The target was a nuclear transport factor 2 family protein from a Gemmatimonadota bacterium.

Target sequence: MPSRLVAPISLLALLACATTEAPAPTPDPEVARAAVDSVLTALHQTASEGAWDLYFALYAPDAVFFGTDATERWSLEEFRGYASGSRGWTYEMTERHVFVDDDASTAWFDERLENAAYGETRGTGVLRRTDDGWKIAQYNLTIPIPNPLAAEFAERIRGLDAAPADTSATPE

Starting binder: MSFKEFLIKKAEKLYEKAKKNKSGRAALFYAAYLELQKAANGSEKAFENFLAFYYELKEKGLVDDDFFDSED

Folding the sequences together gives this model.
């Protein structure tokens, strides 16, 4: 009910104190974890909207994205090329754990995501703190295979890899 | 308007600033936006986090001193 919400006077007092205090504080670990969590939430929100300029602004310039296919290790330039053909994609976060190092310069995370096409996936990665906020340096997106199915999928994957690399022997 | 609605409106302004920002500063606006939304929904901890992010935005000149005075 209203008494369980933050009281308006209490919120105004906190806001007034913050606006009269000098420089923005160096984030403590809880604040840093919240900031990282916010970046990762923004990442999935912007992807779902196809807001690619904003999406890619959340990454460090030297970031690497690992896609769900083992051959997909992309620089931002490569990844932007891939994304530009899409109107968006949606990964709904259901569980996330964020960690920061002692001086809040580096963070890492793992998250569980739901996607309509792939089902449950896992995101992991690393972020760096910069003057422009936390930036993703690495994001790894994985489709985990349940243990009871692992041998079957491994066999099927080996079947794909056994196809000759030169089956299209005609040069392009 | 209610205090919750006021905070949500301000959070949406931060999101709009993030969307307009082609530089790497979008992350600063997004962090403030998300914590203010959580605060509007009752999280006292999120409001403390928001204040830290808002202070950083103010120090960097990224929000006006009267950001909370206007309804635009």

All structures and binding effects here were model predictions, and experiments could turn out differently.

## Design 1: Ala27→Asp

Ala27, in the binder's second helix, lightly touched target Val39, Leu58 and the stretch from Asp132 to Lys135. Calculations indicated that Ala27→Asp disfavored complex formation, so the starting binder remained the baseline. No reliable pose emerged, but a carboxylate may have been hard to accommodate near greasy side chains and the target's acidic Asp132.

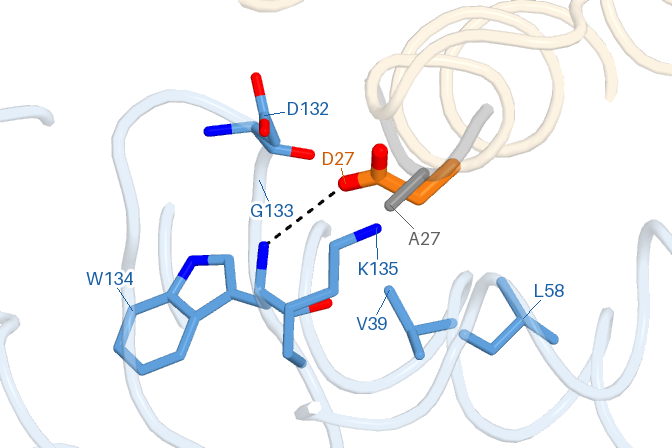
Ala27→Asp near target Val39, Leu58 and Asp132 to Lys135, with the old side chain gray, the new one orange and target residues blue. In every panel, a dashed line is a polar contact in that particular model; only those that persist from model to model count as bonds in the text.

## Design 2: Positions 3, 25, 33 and 55

This design combined Phe3→Gly, Arg25→Leu, Tyr33→Phe and Tyr55→Glu. Phe3 had no steady target contact, Arg25 formed a salt bridge with target Asp132, Tyr33 grazed target Gln45, and Tyr55 rested on target Ala18.

The model's guess was that the set weakened binding, and it was dropped. Leucine could not have kept the salt bridge, but without a trustworthy pose or separate tests, the cause stayed open.

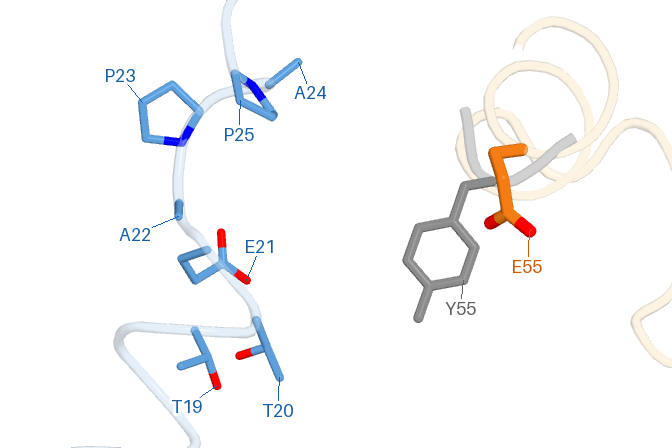
Tyr55→Glu with target residues Thr19 to Pro25.

## Design 3: Tyr33→His

Tyr33→His changed only the second-helix residue that brushed target Gln45. Predicted affinity decreased relative to the baseline, so tyrosine stayed. The variant's placement was uncertain, and such a faint original contact did little to explain the loss.

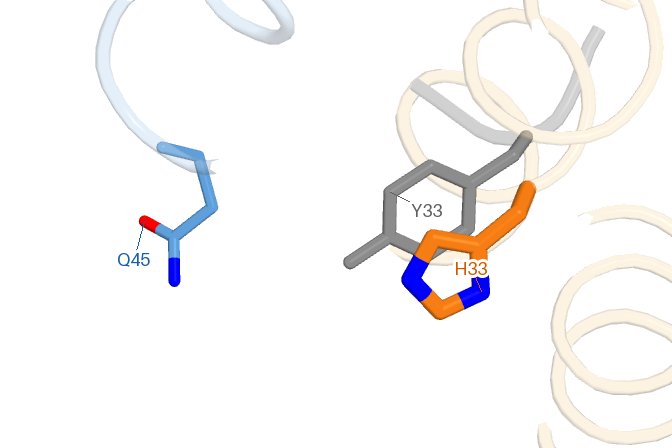
Tyr33→His beside target Gln45.

## Design 4: Positions 15, 27, 35 and 70

The mutations were Tyr15→Arg, Ala27→Gln, Glu35→Arg and Ser70→Asp. Tyr15 hydrogen-bonded to target Glu49 and Glu35 to target Ser38. Ala27 sat near target Leu58, while Ser70, in the tail, had no regular partner.

Modelled recognition of the target was poorer, and none was kept. With no convincing pose, crowding at position 27 and disrupted hydrogen bonds were only possible explanations.

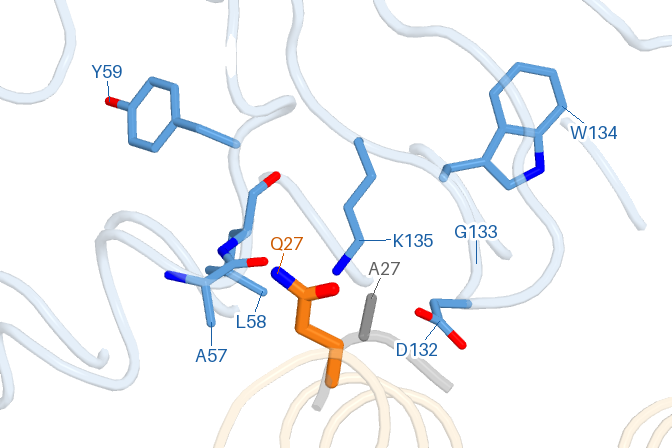
Ala27→Gln overlaid on the earlier pose, near target Ala57 to Tyr59 and Asp132 to Lys135.

## Design 5: Gly24→Lys

Gly24, at the start of the second helix, made a backbone hydrogen bond to target Lys135. The Gly24→Lys variant gave a predicted affinity gain and became the baseline.

Lys24 kept that bond and also packed against target Asp132. The added contact probably helped, and replacing flexible glycine may have steadied the helix.

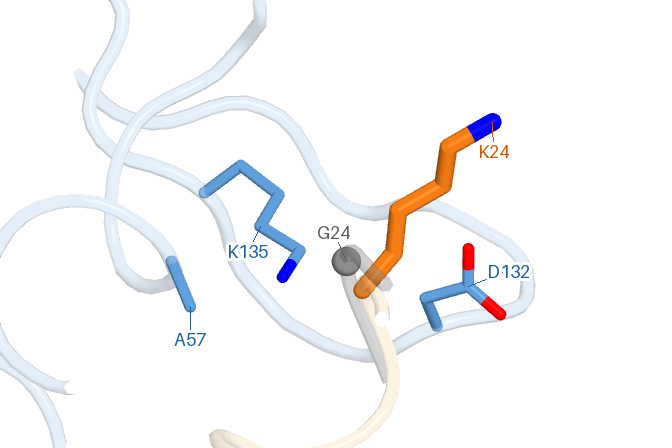
Gly24→Lys with target Ala57, Asp132 and Lys135.

## Design 6: Ser23→Gly

Ser23, in the loop just before that helix, made glancing contact with target Ala57. With Ser23→Gly applied, binding was expected to go down sharply, and the mutation was discarded.

No dependable pose was found. Serine often caps the start of a helix, so the loss may have reflected a looser binder more than a missing contact.

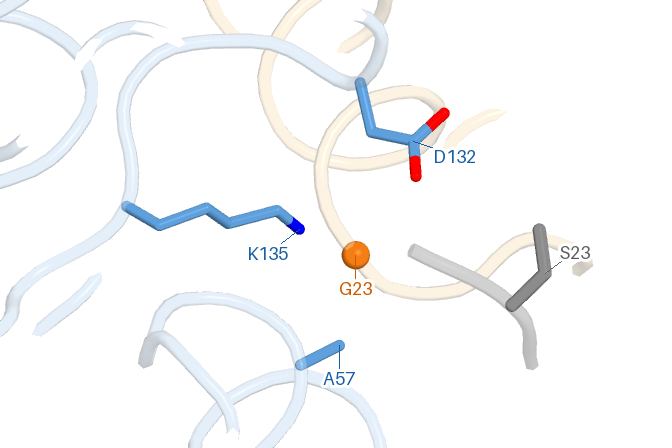
Ser23→Gly overlaid on the earlier pose, near target Ala57, Asp132 and Lys135.

## Design 7: Glu71→Tyr

Glu71 lay in the binder's tail without a lasting target contact. Calculations indicated that Glu71→Tyr was roughly neutral toward complex formation, and the baseline stood.

Tyrosine found no steady partner either, which likely explained the indifference. Elsewhere, binder Lys22 gained a salt bridge to target Asp53 and binder Tyr30 packed against target Thr46, without a clear net benefit.

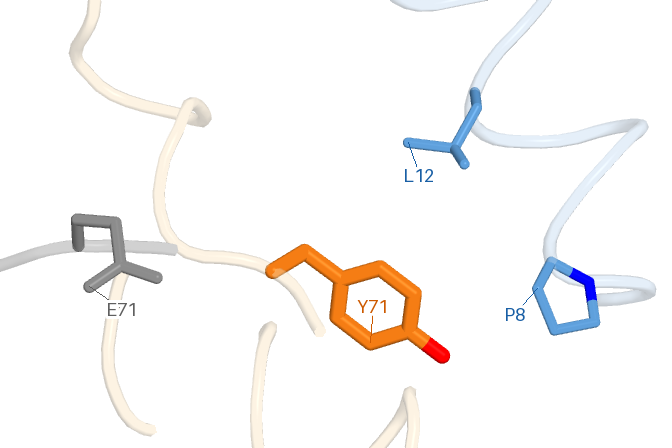
Glu71→Tyr with target Pro8 and Leu12, the old binder overlaid on the new pose.

## Design 8: Phe53→Trp

Phe53, in the third helix, lay against Val31, Ala34 and Ala35 on a target helix. The model suggested that Phe53→Trp weakened binding greatly, so phenylalanine stayed. The variant could not be placed with confidence; perhaps the larger ring did not fit this patch of small nonpolar residues.

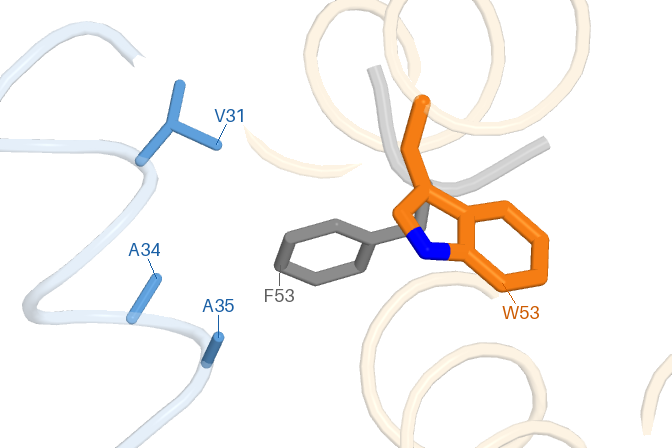
Phe53→Trp overlaid on the earlier pose, against target Val31, Ala34 and Ala35.

## Design 9: Tyr15→Lys

In the current baseline, first-helix Tyr15 only skimmed target Gln45 and Glu49. Following Tyr15→Lys, predicted affinity increased greatly, making this the new baseline.

Lys15 formed a salt bridge with target Glu49. Binder Lys19 gained packing on target Leu54, and binder Tyr30 gained it on target Thr46 while losing a hydrogen bond to target Gln45. Turning a marginal contact into a charge pair was the likely benefit. Arginine might have paired similarly, but in design 4 the accompanying mutations obscured its effect.

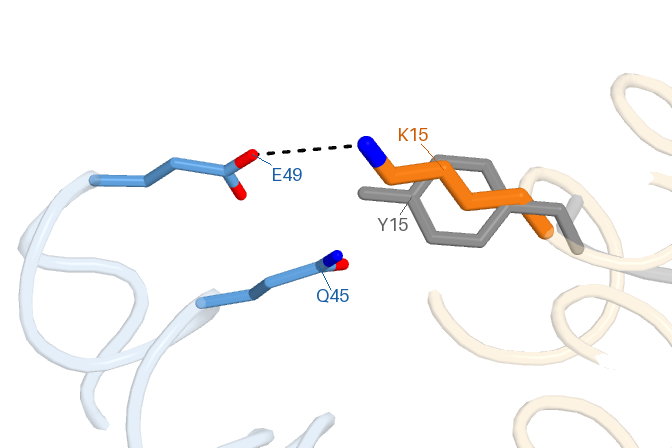
Tyr15→Lys with target Gln45 and Glu49.

## Design 10: Ala31→Leu

Ala31, midway along the second helix, scarcely reached target Ser38. In the Ala31→Leu variant, computed recognition of the target was better, and the mutation was carried forward.

Leu31 packed against target Ser38 and Val39, plausibly filling space that alanine left empty. The pose also shifted. Binder Ala18 replaced Lys19 against target Leu54, binder Lys22 paired with target Asp53, and binder Lys24 hydrogen-bonded to the backbone of target Tyr59. Binder Leu28 lost its packing on target Asp132 and Gly133.

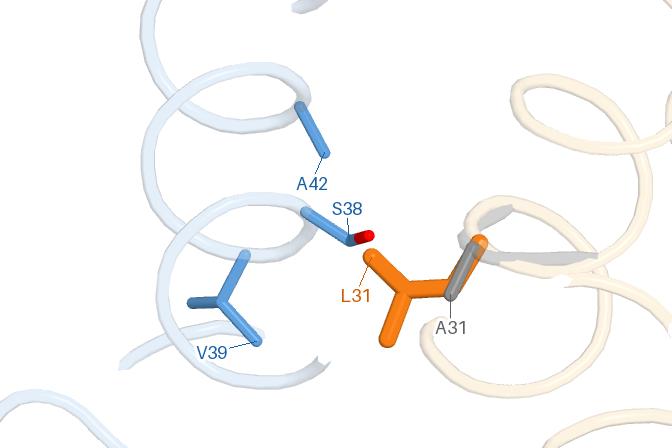
Ala31→Leu with target Ser38, Val39 and Ala42, the old binder overlaid on the new pose.

## Design 11: Positions 6, 34, 53 and 58

Phe6→Met, Leu34→Pro, Phe53→Tyr and Lys58→Gly came together. Phe6 had no consistent target contact, Leu34 packed on target Ala42, Phe53 now lay on target Ala35 and Ser38, and Lys58 brushed target Thr19.

The variant showed a large predicted affinity loss and was set aside. It gave no reliable pose. Proline inside the main binding helix was a natural suspect, though glycine in the third helix or the added hydroxyl at position 53 could also have hurt.

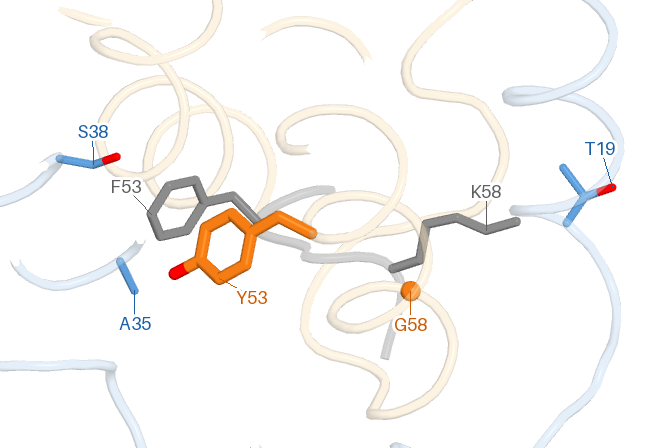
Phe53→Tyr and Lys58→Gly overlaid on the earlier pose, near target Thr19, Ala35 and Ser38.

## Design 12: Leu34→Met and Ala52→His

Leu34 rested on target Ala42, while third-helix Ala52 had no steady partner. With Leu34→Met and Ala52→His applied, binding was predicted to go up, and both entered the baseline.

Met34 spread across target Ser38, Thr41, Ala42 and Gln45, and His52 reached target Val31. Binder Tyr30 also regained its hydrogen bond to target Gln45. Flexible methionine seemed suited to following the helix surface, but the credit could not be divided between the mutations.

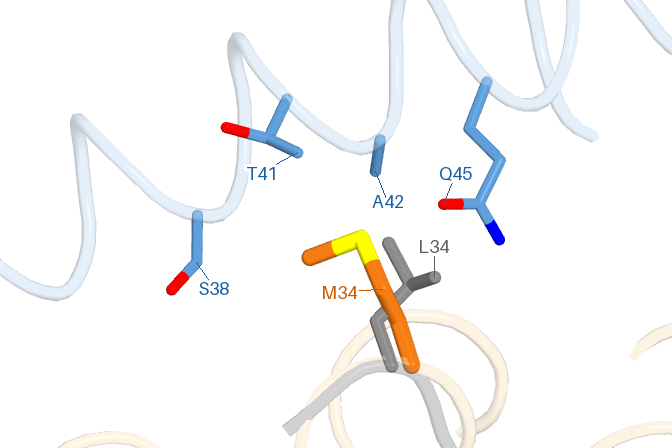
Leu34→Met with target Ser38, Thr41, Ala42 and Gln45.

## Design 13: Positions 15, 26, 38 and 52

This design carried Lys15→Ala, Ala26→Val, Lys38→Asn and His52→Phe. Lys15 paired with target Glu49 and His52 leaned on target Val31, while Ala26 and Lys38 lightly touched target Leu54 and Thr41, respectively.

Calculations indicated that the combination strongly disfavored complex formation, and the baseline held. The pose was unresolved. Removing the Lys15 salt bridge would fit the lesson of design 9, although the other mutations may have contributed.

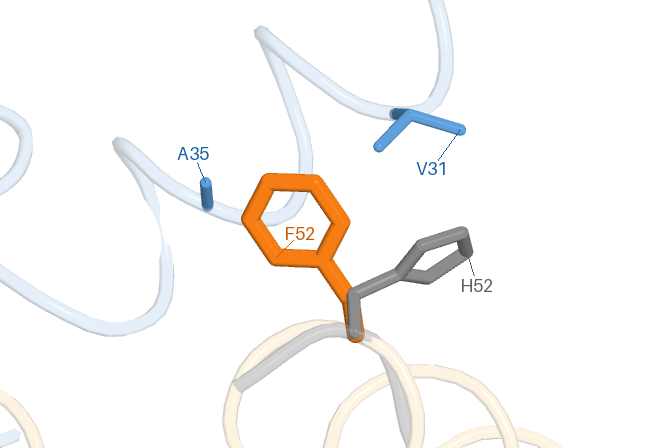
His52→Phe overlaid on the earlier pose, near target Val31 and Ala35.

## Design 14: Positions 2, 24, 25 and 27

Here the mutations were Ser2→Thr, Lys24→Pro, Arg25→Lys and Ala27→Ser. Ser2 made no steady target contact. Lys24 touched target Asp132, bonded to the backbone of target Tyr59, and used its own backbone to bond to target Lys135. Arg25 packed and formed a salt bridge with target Asp132, and Ala27 packed on target Ala57.

The model's estimate was that the set strengthened binding, so it became the baseline. In a shifted pose, Pro24 gave up the Tyr59 bond but kept its other contacts, Lys25 preserved the salt bridge, and Thr2 remained unengaged. Ser27 stayed against target Ala57 and added a hydrogen bond to target Lys135.

Proline often suits a helix's first turn, and small, neutral serine may have fitted where aspartate did not. Neither was tested alone.

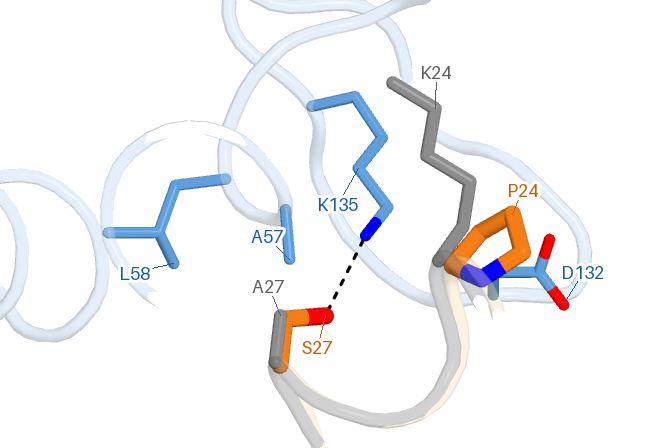
Lys24→Pro and Ala27→Ser with target Ala57, Leu58, Asp132 and Lys135, the old binder overlaid on the new pose.

## Design 15: Ala46→Gly

Ala46, in the third helix, had no persistent target contact. After Ala46→Gly, predicted affinity was about maintained, and the baseline was retained. Glycine likewise engaged nothing, which probably explained the tolerance, although the pose moved and binder Ser27 lost its packing on target Ala57.

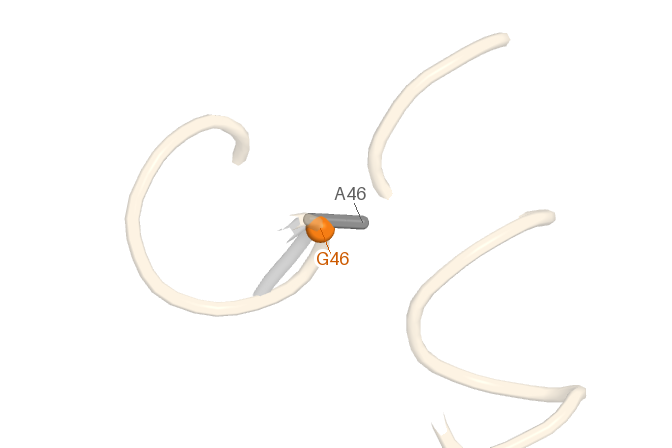
Ala46→Gly, with no target residue close enough to draw.

## The resulting binder

Design 14 was the best overall, with a confidently modelled interface and far better predicted binding than the start. It carried Ser2→Thr, Tyr15→Lys, Gly24→Pro, Arg25→Lys, Ala27→Ser, Ala31→Leu, Leu34→Met and Ala52→His.

Final binder: MTFKEFLIKKAEKLKEKAKKNKSPKASLFYLAYMELQKAANGSEKAFENFLHFYYELKEKGLVDDDFFDSED

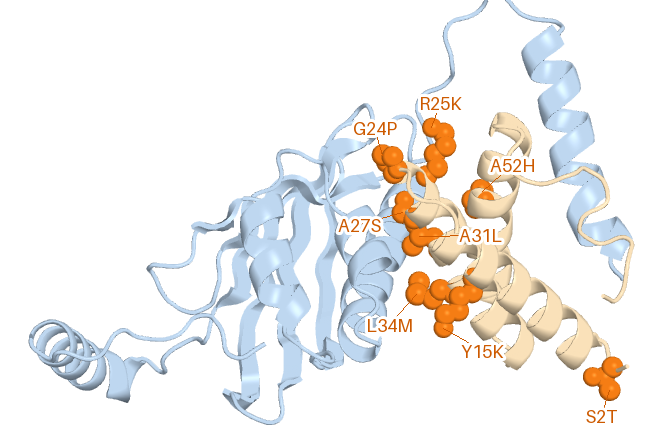
The final complex, with the target pale blue, the binder pale orange and side chains changed from the start as orange spheres.

The predictions favored a binder whose second helix laid substantial side chains along the target: Tyr30 on target Ala42, Thr46 and Leu54, Leu31 on target Ser38 and Val39, and Met34 from target Ser38 to Gln45. Hydrogen bonds ran from binder Tyr30 to target Gln45 and Glu49, and from binder Glu35 to target Ser38. The third helix extended the packing, with His52 on target Val31 and Phe53 on target Ala35 and Ser38.

Around this core, the models favored positive charge facing the target's acids. Binder Lys15 with target Glu49 had the clearest support, alongside binder Lys22 with target Asp53 and binder Lys25 with target Asp132. Near target Lys135, they preferred a side chain at binder position 24 that preserved the backbone hydrogen bond, and a small, neutral residue at 27.

The binder mutations to avoid, by these predictions, were glycine at 23, aspartate at 27, histidine at 33 and tryptophan at 53. Mid-helix proline and removal of salt bridges also looked risky, though they were only tried alongside other changes.